# Shaping an antibody against a DUF982 protein

We start with an antibody Fv whose loops rest on the helices of a DUF982 domain-containing protein from Sinorhizobium, and on a loop between them.

Target: MSAGPWSECVVVRSGDGTLVFVSTTSEALAMLQEAWPRRKGPAYHAAVSACEEVLSGHLAPYVARIAFLDASREAGIAVAP

Starting design: VH: QVQLVQSGAEVKKPGASVKVSCKASGYTFTDYLMHWVRQAPGQGLEWIGYIIIRYDYIYYNQKFKNRVTMTRDTSTSTAYMELSRLRSEDTAVYYCARGLPFSSPSYRAMDIWGQGTTLTVSS VL: DIQMTQSPSSLSASVGDRVTITCKASQSLILRGTNKLNWYQQKPGKAPKLLIYAASSLQSGVPSRFSGSGSGTDFTLTISPVQAEDFATYYCQQYVSPTLTFGAGTKLELK

Predicted structure:
């Protein structure tokens, strides 16, 4: 099962302006569920689905990373790696 | 409006390969999965695999893993399935089927199906 | 792979009847609180059509005379009342595991 570290982290900016370095699917899902900007579009919902599927062993971890990065860009919080 | 149009019927000899195409229209191709499913004459449905179009992530049914290759071309909104080393028991109708949007928790449900491609494998 | 056992393999009914079709899985289909089970209808020479997803959710455009119920390993598709256009083969399908599997099908025939 693959909540283990991604090969590269994704860097996002939190609501207080600080940088958050996300390197596992568990961290990504927690952020999506607990600390996400108000407007949640298709990439957000795809990222939740991808993270849940990775944690269940149904998808490879890199899919969660790609999906989380897409959601971060949609939300305007992604910081270029 | 939303549709999947598959390539035409194929007749092949044992040992050959076949490549079936599935052209999508009327929706955003990259937002969905594409499944491949087959049905032998008088038989039930058998799932071959899926591709997550956005991520080019492929999962094959292990039964077919060594003989099937699934690809997609996002510039033409077309998915492909190639089956090699054909045997007579590969005679079937082959369907492509779109999932629900990948953002849905039920994205593996197959809501739009192609018309099917009949493959006959005989000597 | 998860085994899906449908019963009966065929049945006969008249228009207006109430029909039930069962699907049993070799292991639970619950993943994070939802049942990962779909129902499809297929008429001869046609592609399958999605009826029900997530065990009980009716797909858009499907008549309310179709309903799905059950949880865990035991699921039921109910058609009430049966209409002339409902004579077809019905398949259940699980998506809790990476490899998706279908039941063998249940043929509903006019009596």

Numbering runs sequentially along each chain. Heavy-chain I52, Y55, Y57 and F102 cover a hydrophobic patch that includes target A46, A50, L59, V63 and I66. Heavy-chain Y107 and R108 and light-chain R32 meet target E53, while light-chain CDR-L3 lies against target H58. Every structure here is modeled, and every outcome is a prediction drawn from those models rather than a measurement.

## Design 1

Changing heavy-chain I to V at position 52 and light-chain P to K at position 98 sharply decreases predicted affinity. In the template, our best design so far, these residues touch target L59 and H58, respectively. The variant finds no reliable pose, so contacts cannot explain the drop.

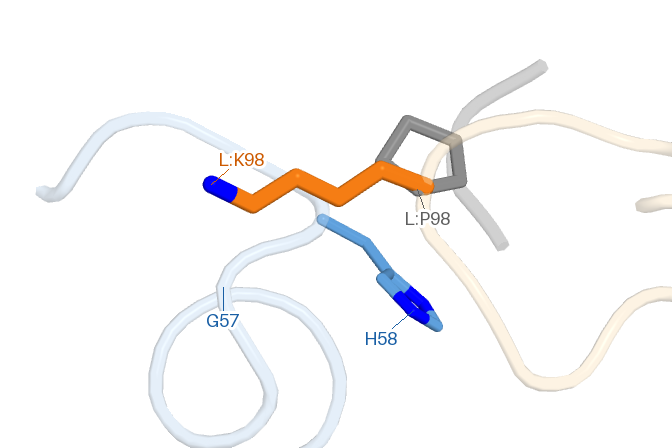
Light-chain P to K at position 98 beside target G57 and H58, with the old side chain gray, the new orange and the target blue. In every panel, a dashed line is a polar contact in that particular model; the text counts only contacts that most of the models share.

## Design 2

With light-chain R to H at position 32 and S to Y at position 97, the design greatly underperforms in silico. R32 forms salt bridges with target E52 and E53, while S97 only grazes target H58. The new pose is uncertain, but a shorter, mostly neutral histidine probably suits those acids poorly.

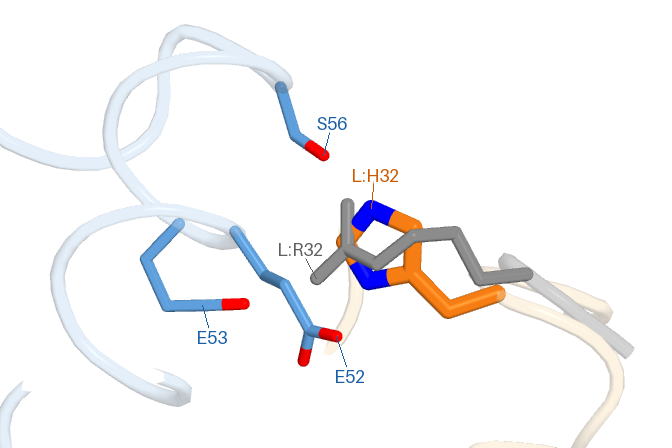
Light-chain R to H at position 32, overlaid on the template's pose, near target E52, E53 and S56.

## Design 3

Next come heavy-chain Y to H at position 107 and light-chain V to H at position 96, and predicted affinity increases. H107 still leans on target E53 but loses the hydrogen bond, and H96 keeps the backbone bond to target H58. Heavy-chain F102 gains contact with target S49, while light-chain R32 loses its salt bridge to target E53. This mixed exchange does not clearly explain the gain. Both changes enter the template.

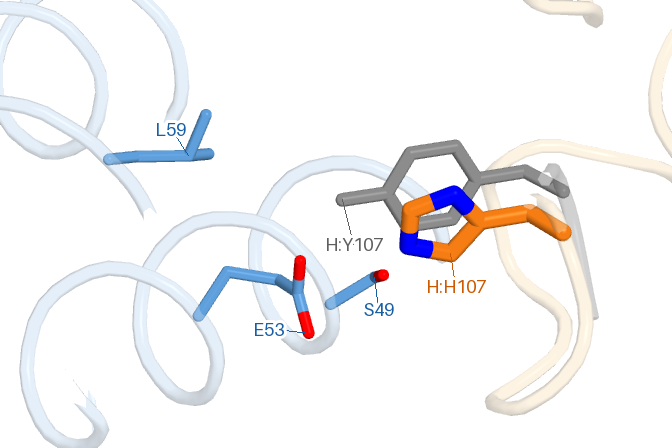
Heavy-chain Y to H at position 107 near target S49, E53 and L59.

## Design 4

Heavy-chain S to R at position 103, with light-chain H to N at position 96, underperforms in silico. Their respective contacts with target H45 and H58 persist, leaving the cause unclear.

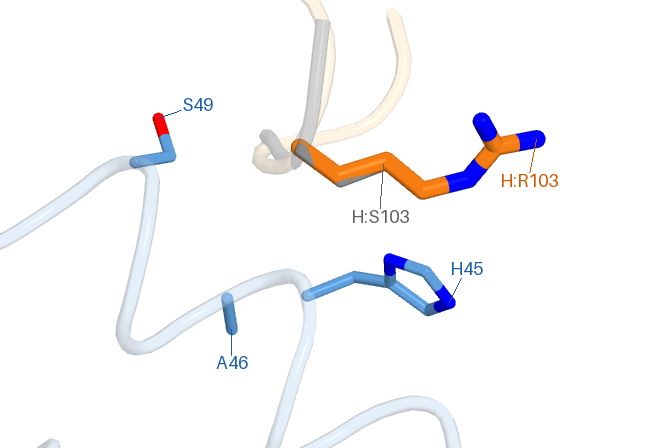
Heavy-chain S to R at position 103 beside target H45, A46 and S49.

## Design 5

Now take heavy-chain Y to F at position 55 and light-chain Y to N at position 95. Predicted affinity decreases steeply, and no dependable pose emerges. Y55 lies against target V63, I66 and A67, whereas Y95 merely brushes target H58. Either the lost hydroxyl or the lost light-chain ring could matter.

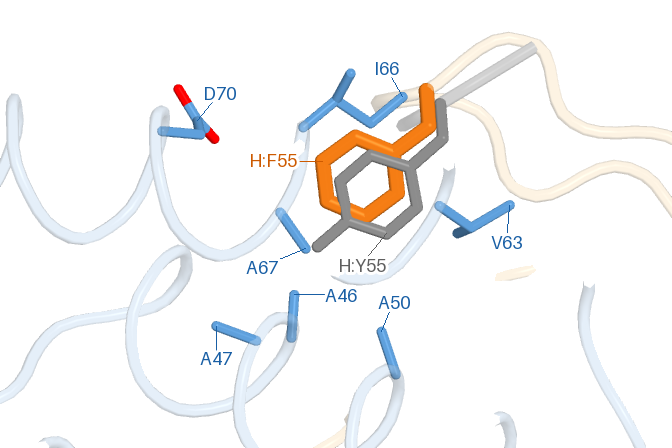
Heavy-chain Y to F at position 55 near target V63, I66, A67 and D70.

## Design 6

This design combines heavy-chain L to A at position 33, heavy-chain H to Y at position 107 and light-chain P to K at position 98. It far outperforms the template in silico and replaces it.

The restored tyrosine again hydrogen-bonds to target E53, a natural pairing of hydroxyl and carboxylate. K98 rests on target H58 as proline does, and position 33 has no lasting target contact either way. Elsewhere, heavy-chain Y57 gains a hydrogen bond to the target H58 backbone and contact with target A60, while heavy-chain F102 trades packing on target S49 for L59. Perhaps the smaller alanine lets neighboring loops settle, but we cannot credit any single change.

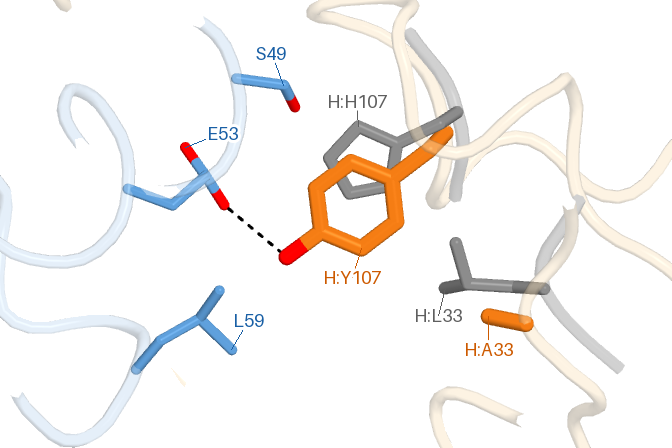
Heavy-chain H to Y at position 107 and L to A at position 33, with target S49, E53 and L59.

## Design 7

The heavy chain takes Y to V at position 50, Y to L at position 55 and R to S at position 108, and predicted affinity decreases greatly. V50 loses a faint touch on the target loop, L55 misses target V63, and S108 gives up the hydrogen bond and packing with target H58. Heavy-chain Y57 also loses its backbone partner there. These smaller side chains seem to lack the reach.

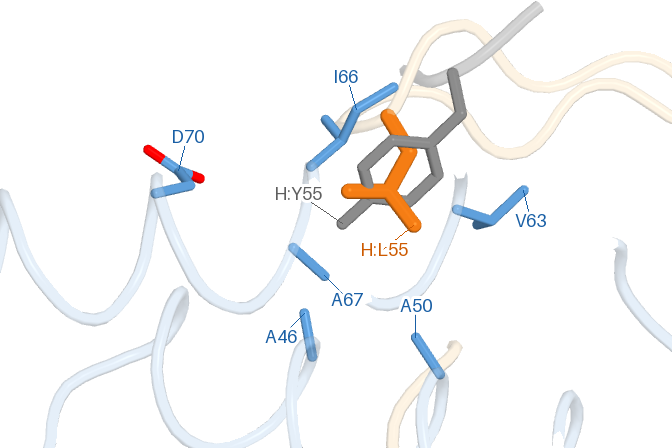
Heavy-chain Y to L at position 55 near target V63, I66 and A67.

## Design 8

Here we have heavy-chain Y to W at position 55, Y to L at position 57 and S to Y at position 103. The design underperforms in silico by a wide margin and cannot be placed reliably. The template's two tyrosines span target residues from H58 to A67, and its serine touches target H45. Reshaping both rings may spoil that broad fit.

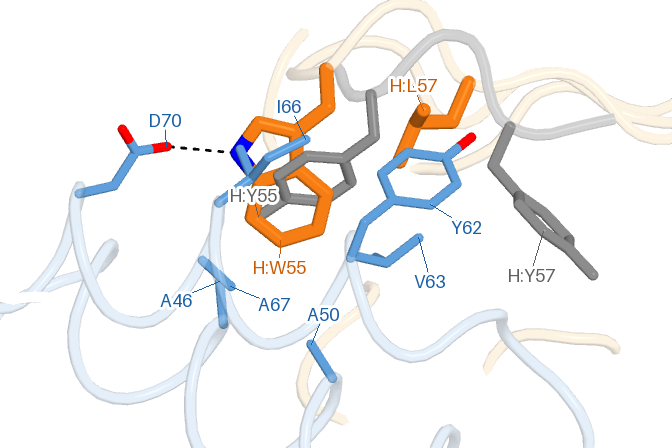
Heavy-chain Y to W at position 55 and Y to L at position 57, with target Y62, V63 and I66.

## Design 9

With heavy-chain Y to V at position 57, heavy-chain Y to N at position 107 and light-chain R to N at position 32, predicted affinity decreases sharply. The original residues hydrogen-bond to target H58, E53 and S56, respectively. Shorter replacements plausibly fall out of range, though we have no trustworthy pose to check.

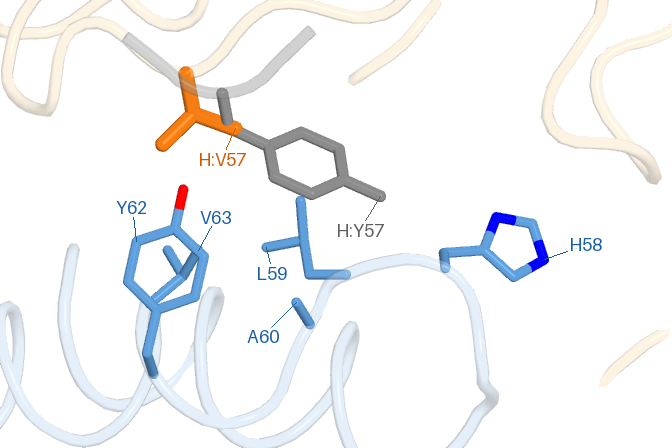
Heavy-chain Y to V at position 57 beside target H58, L59, Y62 and V63.

## Design 10

Pairing heavy-chain F to Q at position 102 with light-chain Y to D at position 95 decreases predicted affinity. Phenylalanine covers target A46, A50 and L59, but glutamine only skims A46 and S49, suggesting that a polar amide fits this greasy patch poorly. D95 and heavy-chain R108 also lose touch with target H58. A salt bridge from heavy-chain R54 to target D70 appears, evidently without compensating.

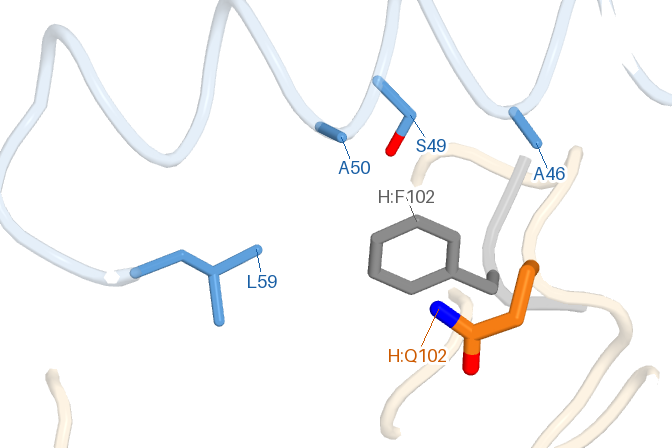
Heavy-chain F to Q at position 102 near target A46, S49, A50 and L59.

## Design 11

Consider heavy-chain I to W at position 52 and Y to V at position 57. In silico, this pair underperforms heavily. Tryptophan extends beyond target L59 to S49 and A50, and heavy-chain F102 loses target A50 and L59, as though crowded out. Of the tyrosine's broad footprint, V57 keeps only target V63.

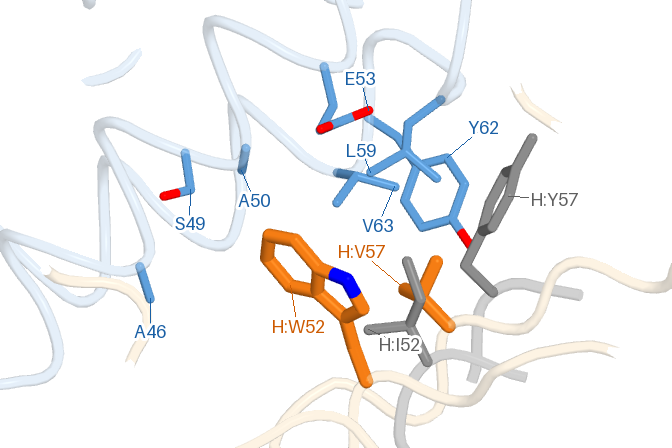
Heavy-chain Y to V at position 57 and I to W at position 52, with target A50, L59 and V63.

## Design 12

Heavy-chain Y to R at position 107 and light-chain R to F at position 32 bring a large decrease in predicted affinity. In the template, Y107 hydrogen-bonds to target E53, and R32 engages target E52 and S56. The variant's pose is unresolved, but phenylalanine offers this polar patch neither charge nor a hydrogen-bond donor, which may contribute.

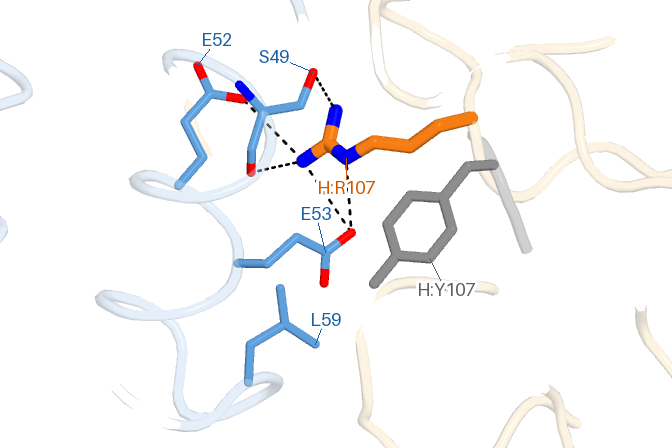
Heavy-chain Y to R at position 107 near target E52, E53 and L59.

## Design 13

With heavy-chain P to S at position 105 and light-chain K to P at position 98, the design underperforms in silico. Position 105 still has no steady target contact, and position 98 still touches target H58, so contacts offer no explanation. Lysine may be preferable in this template, although design 1 shows it guarantees nothing.

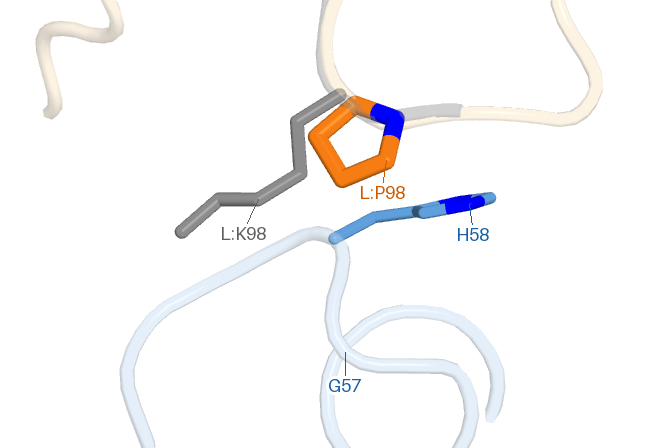
Light-chain K to P at position 98 beside target G57 and H58.

## Design 14

Now the heavy chain takes Y to F at position 57, F to I at position 102 and S to Y at position 103. Predicted affinity decreases. F57 keeps its packing but, lacking a hydroxyl, loses the bond to the target H58 backbone. I102 holds only target A46, and light-chain K98 slips off target H58. Y103 adds target P42 and A46, apparently too little to offset the losses.

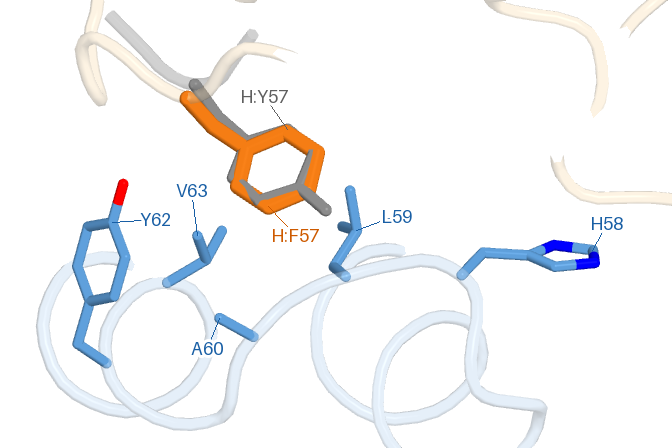
Heavy-chain Y to F at position 57 near target H58, L59, Y62 and V63.

## Design 15

Heavy-chain I to V at position 52, with P to G at position 105, outperforms the template in silico, and both changes are kept. V52 touches target L59 more lightly than isoleucine does, and G105 now just reaches target S49. Heavy-chain D56 gains a backbone hydrogen bond to target Y62, and heavy-chain S103 gains contact with target A46. Less bulk and a more flexible backbone may let the loops settle. The same valine appears in design 1, so its company seems to matter.

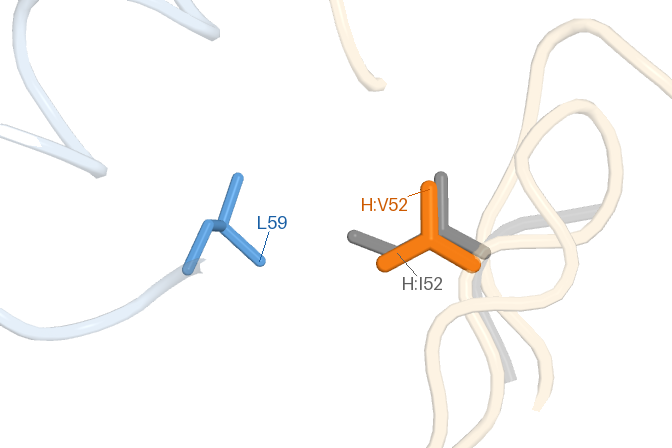
Heavy-chain I to V at position 52 beside target L59.

## What this target wants

Design 15 is the best overall and far outperforms the start in silico. It carries forward heavy-chain A33, V52 and G105 and light-chain H96 and K98.

Final design: VH: QVQLVQSGAEVKKPGASVKVSCKASGYTFTDYAMHWVRQAPGQGLEWIGYIVIRYDYIYYNQKFKNRVTMTRDTSTSTAYMELSRLRSEDTAVYYCARGLPFSSGSYRAMDIWGQGTTLTVSS VL: DIQMTQSPSSLSASVGDRVTITCKASQSLILRGTNKLNWYQQKPGKAPKLLIYAASSLQSGVPSRFSGSGSGTDFTLTISPVQAEDFATYYCQQYHSKTLTFGAGTKLELK

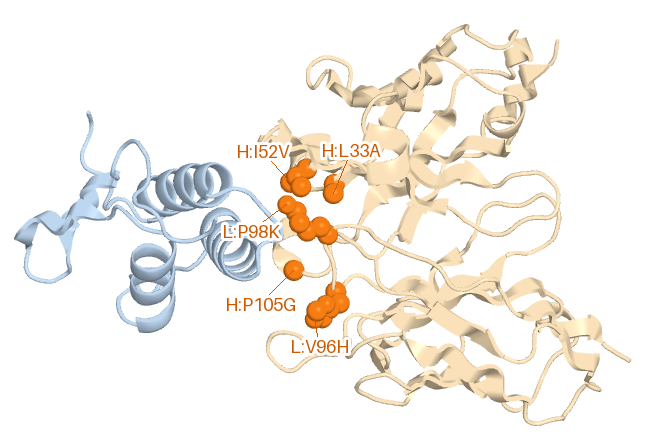
The final complex, with the target pale blue, the binder pale orange and side chains that differ from the start as orange spheres.

The final modeled interface is confident, but changes always come in groups, so individual preferences remain inferences.

The predictions favor aromatic rings over the hydrophobic patch: heavy-chain Y55 on target V63, I66 and A67, heavy-chain F102 on target A46, A50 and L59, and heavy-chain Y57 along the target loop, with its hydroxyl on the H58 backbone. Around target E52 and E53, they favor positive charge and hydrogen-bond donors, supplied by light-chain R32 and heavy-chain R108 and Y107, though histidine is tolerated at 107. Light-chain H96 and K98 join heavy-chain R108 around target H58.

At heavy-chain positions 33, 52 and 105, the predictions lean toward smaller residues. They disfavor combinations that crowd heavy-chain position 52, replace the central aromatics with aliphatic or amide side chains, strip their hydroxyls, or remove the arginines facing the acidic patch.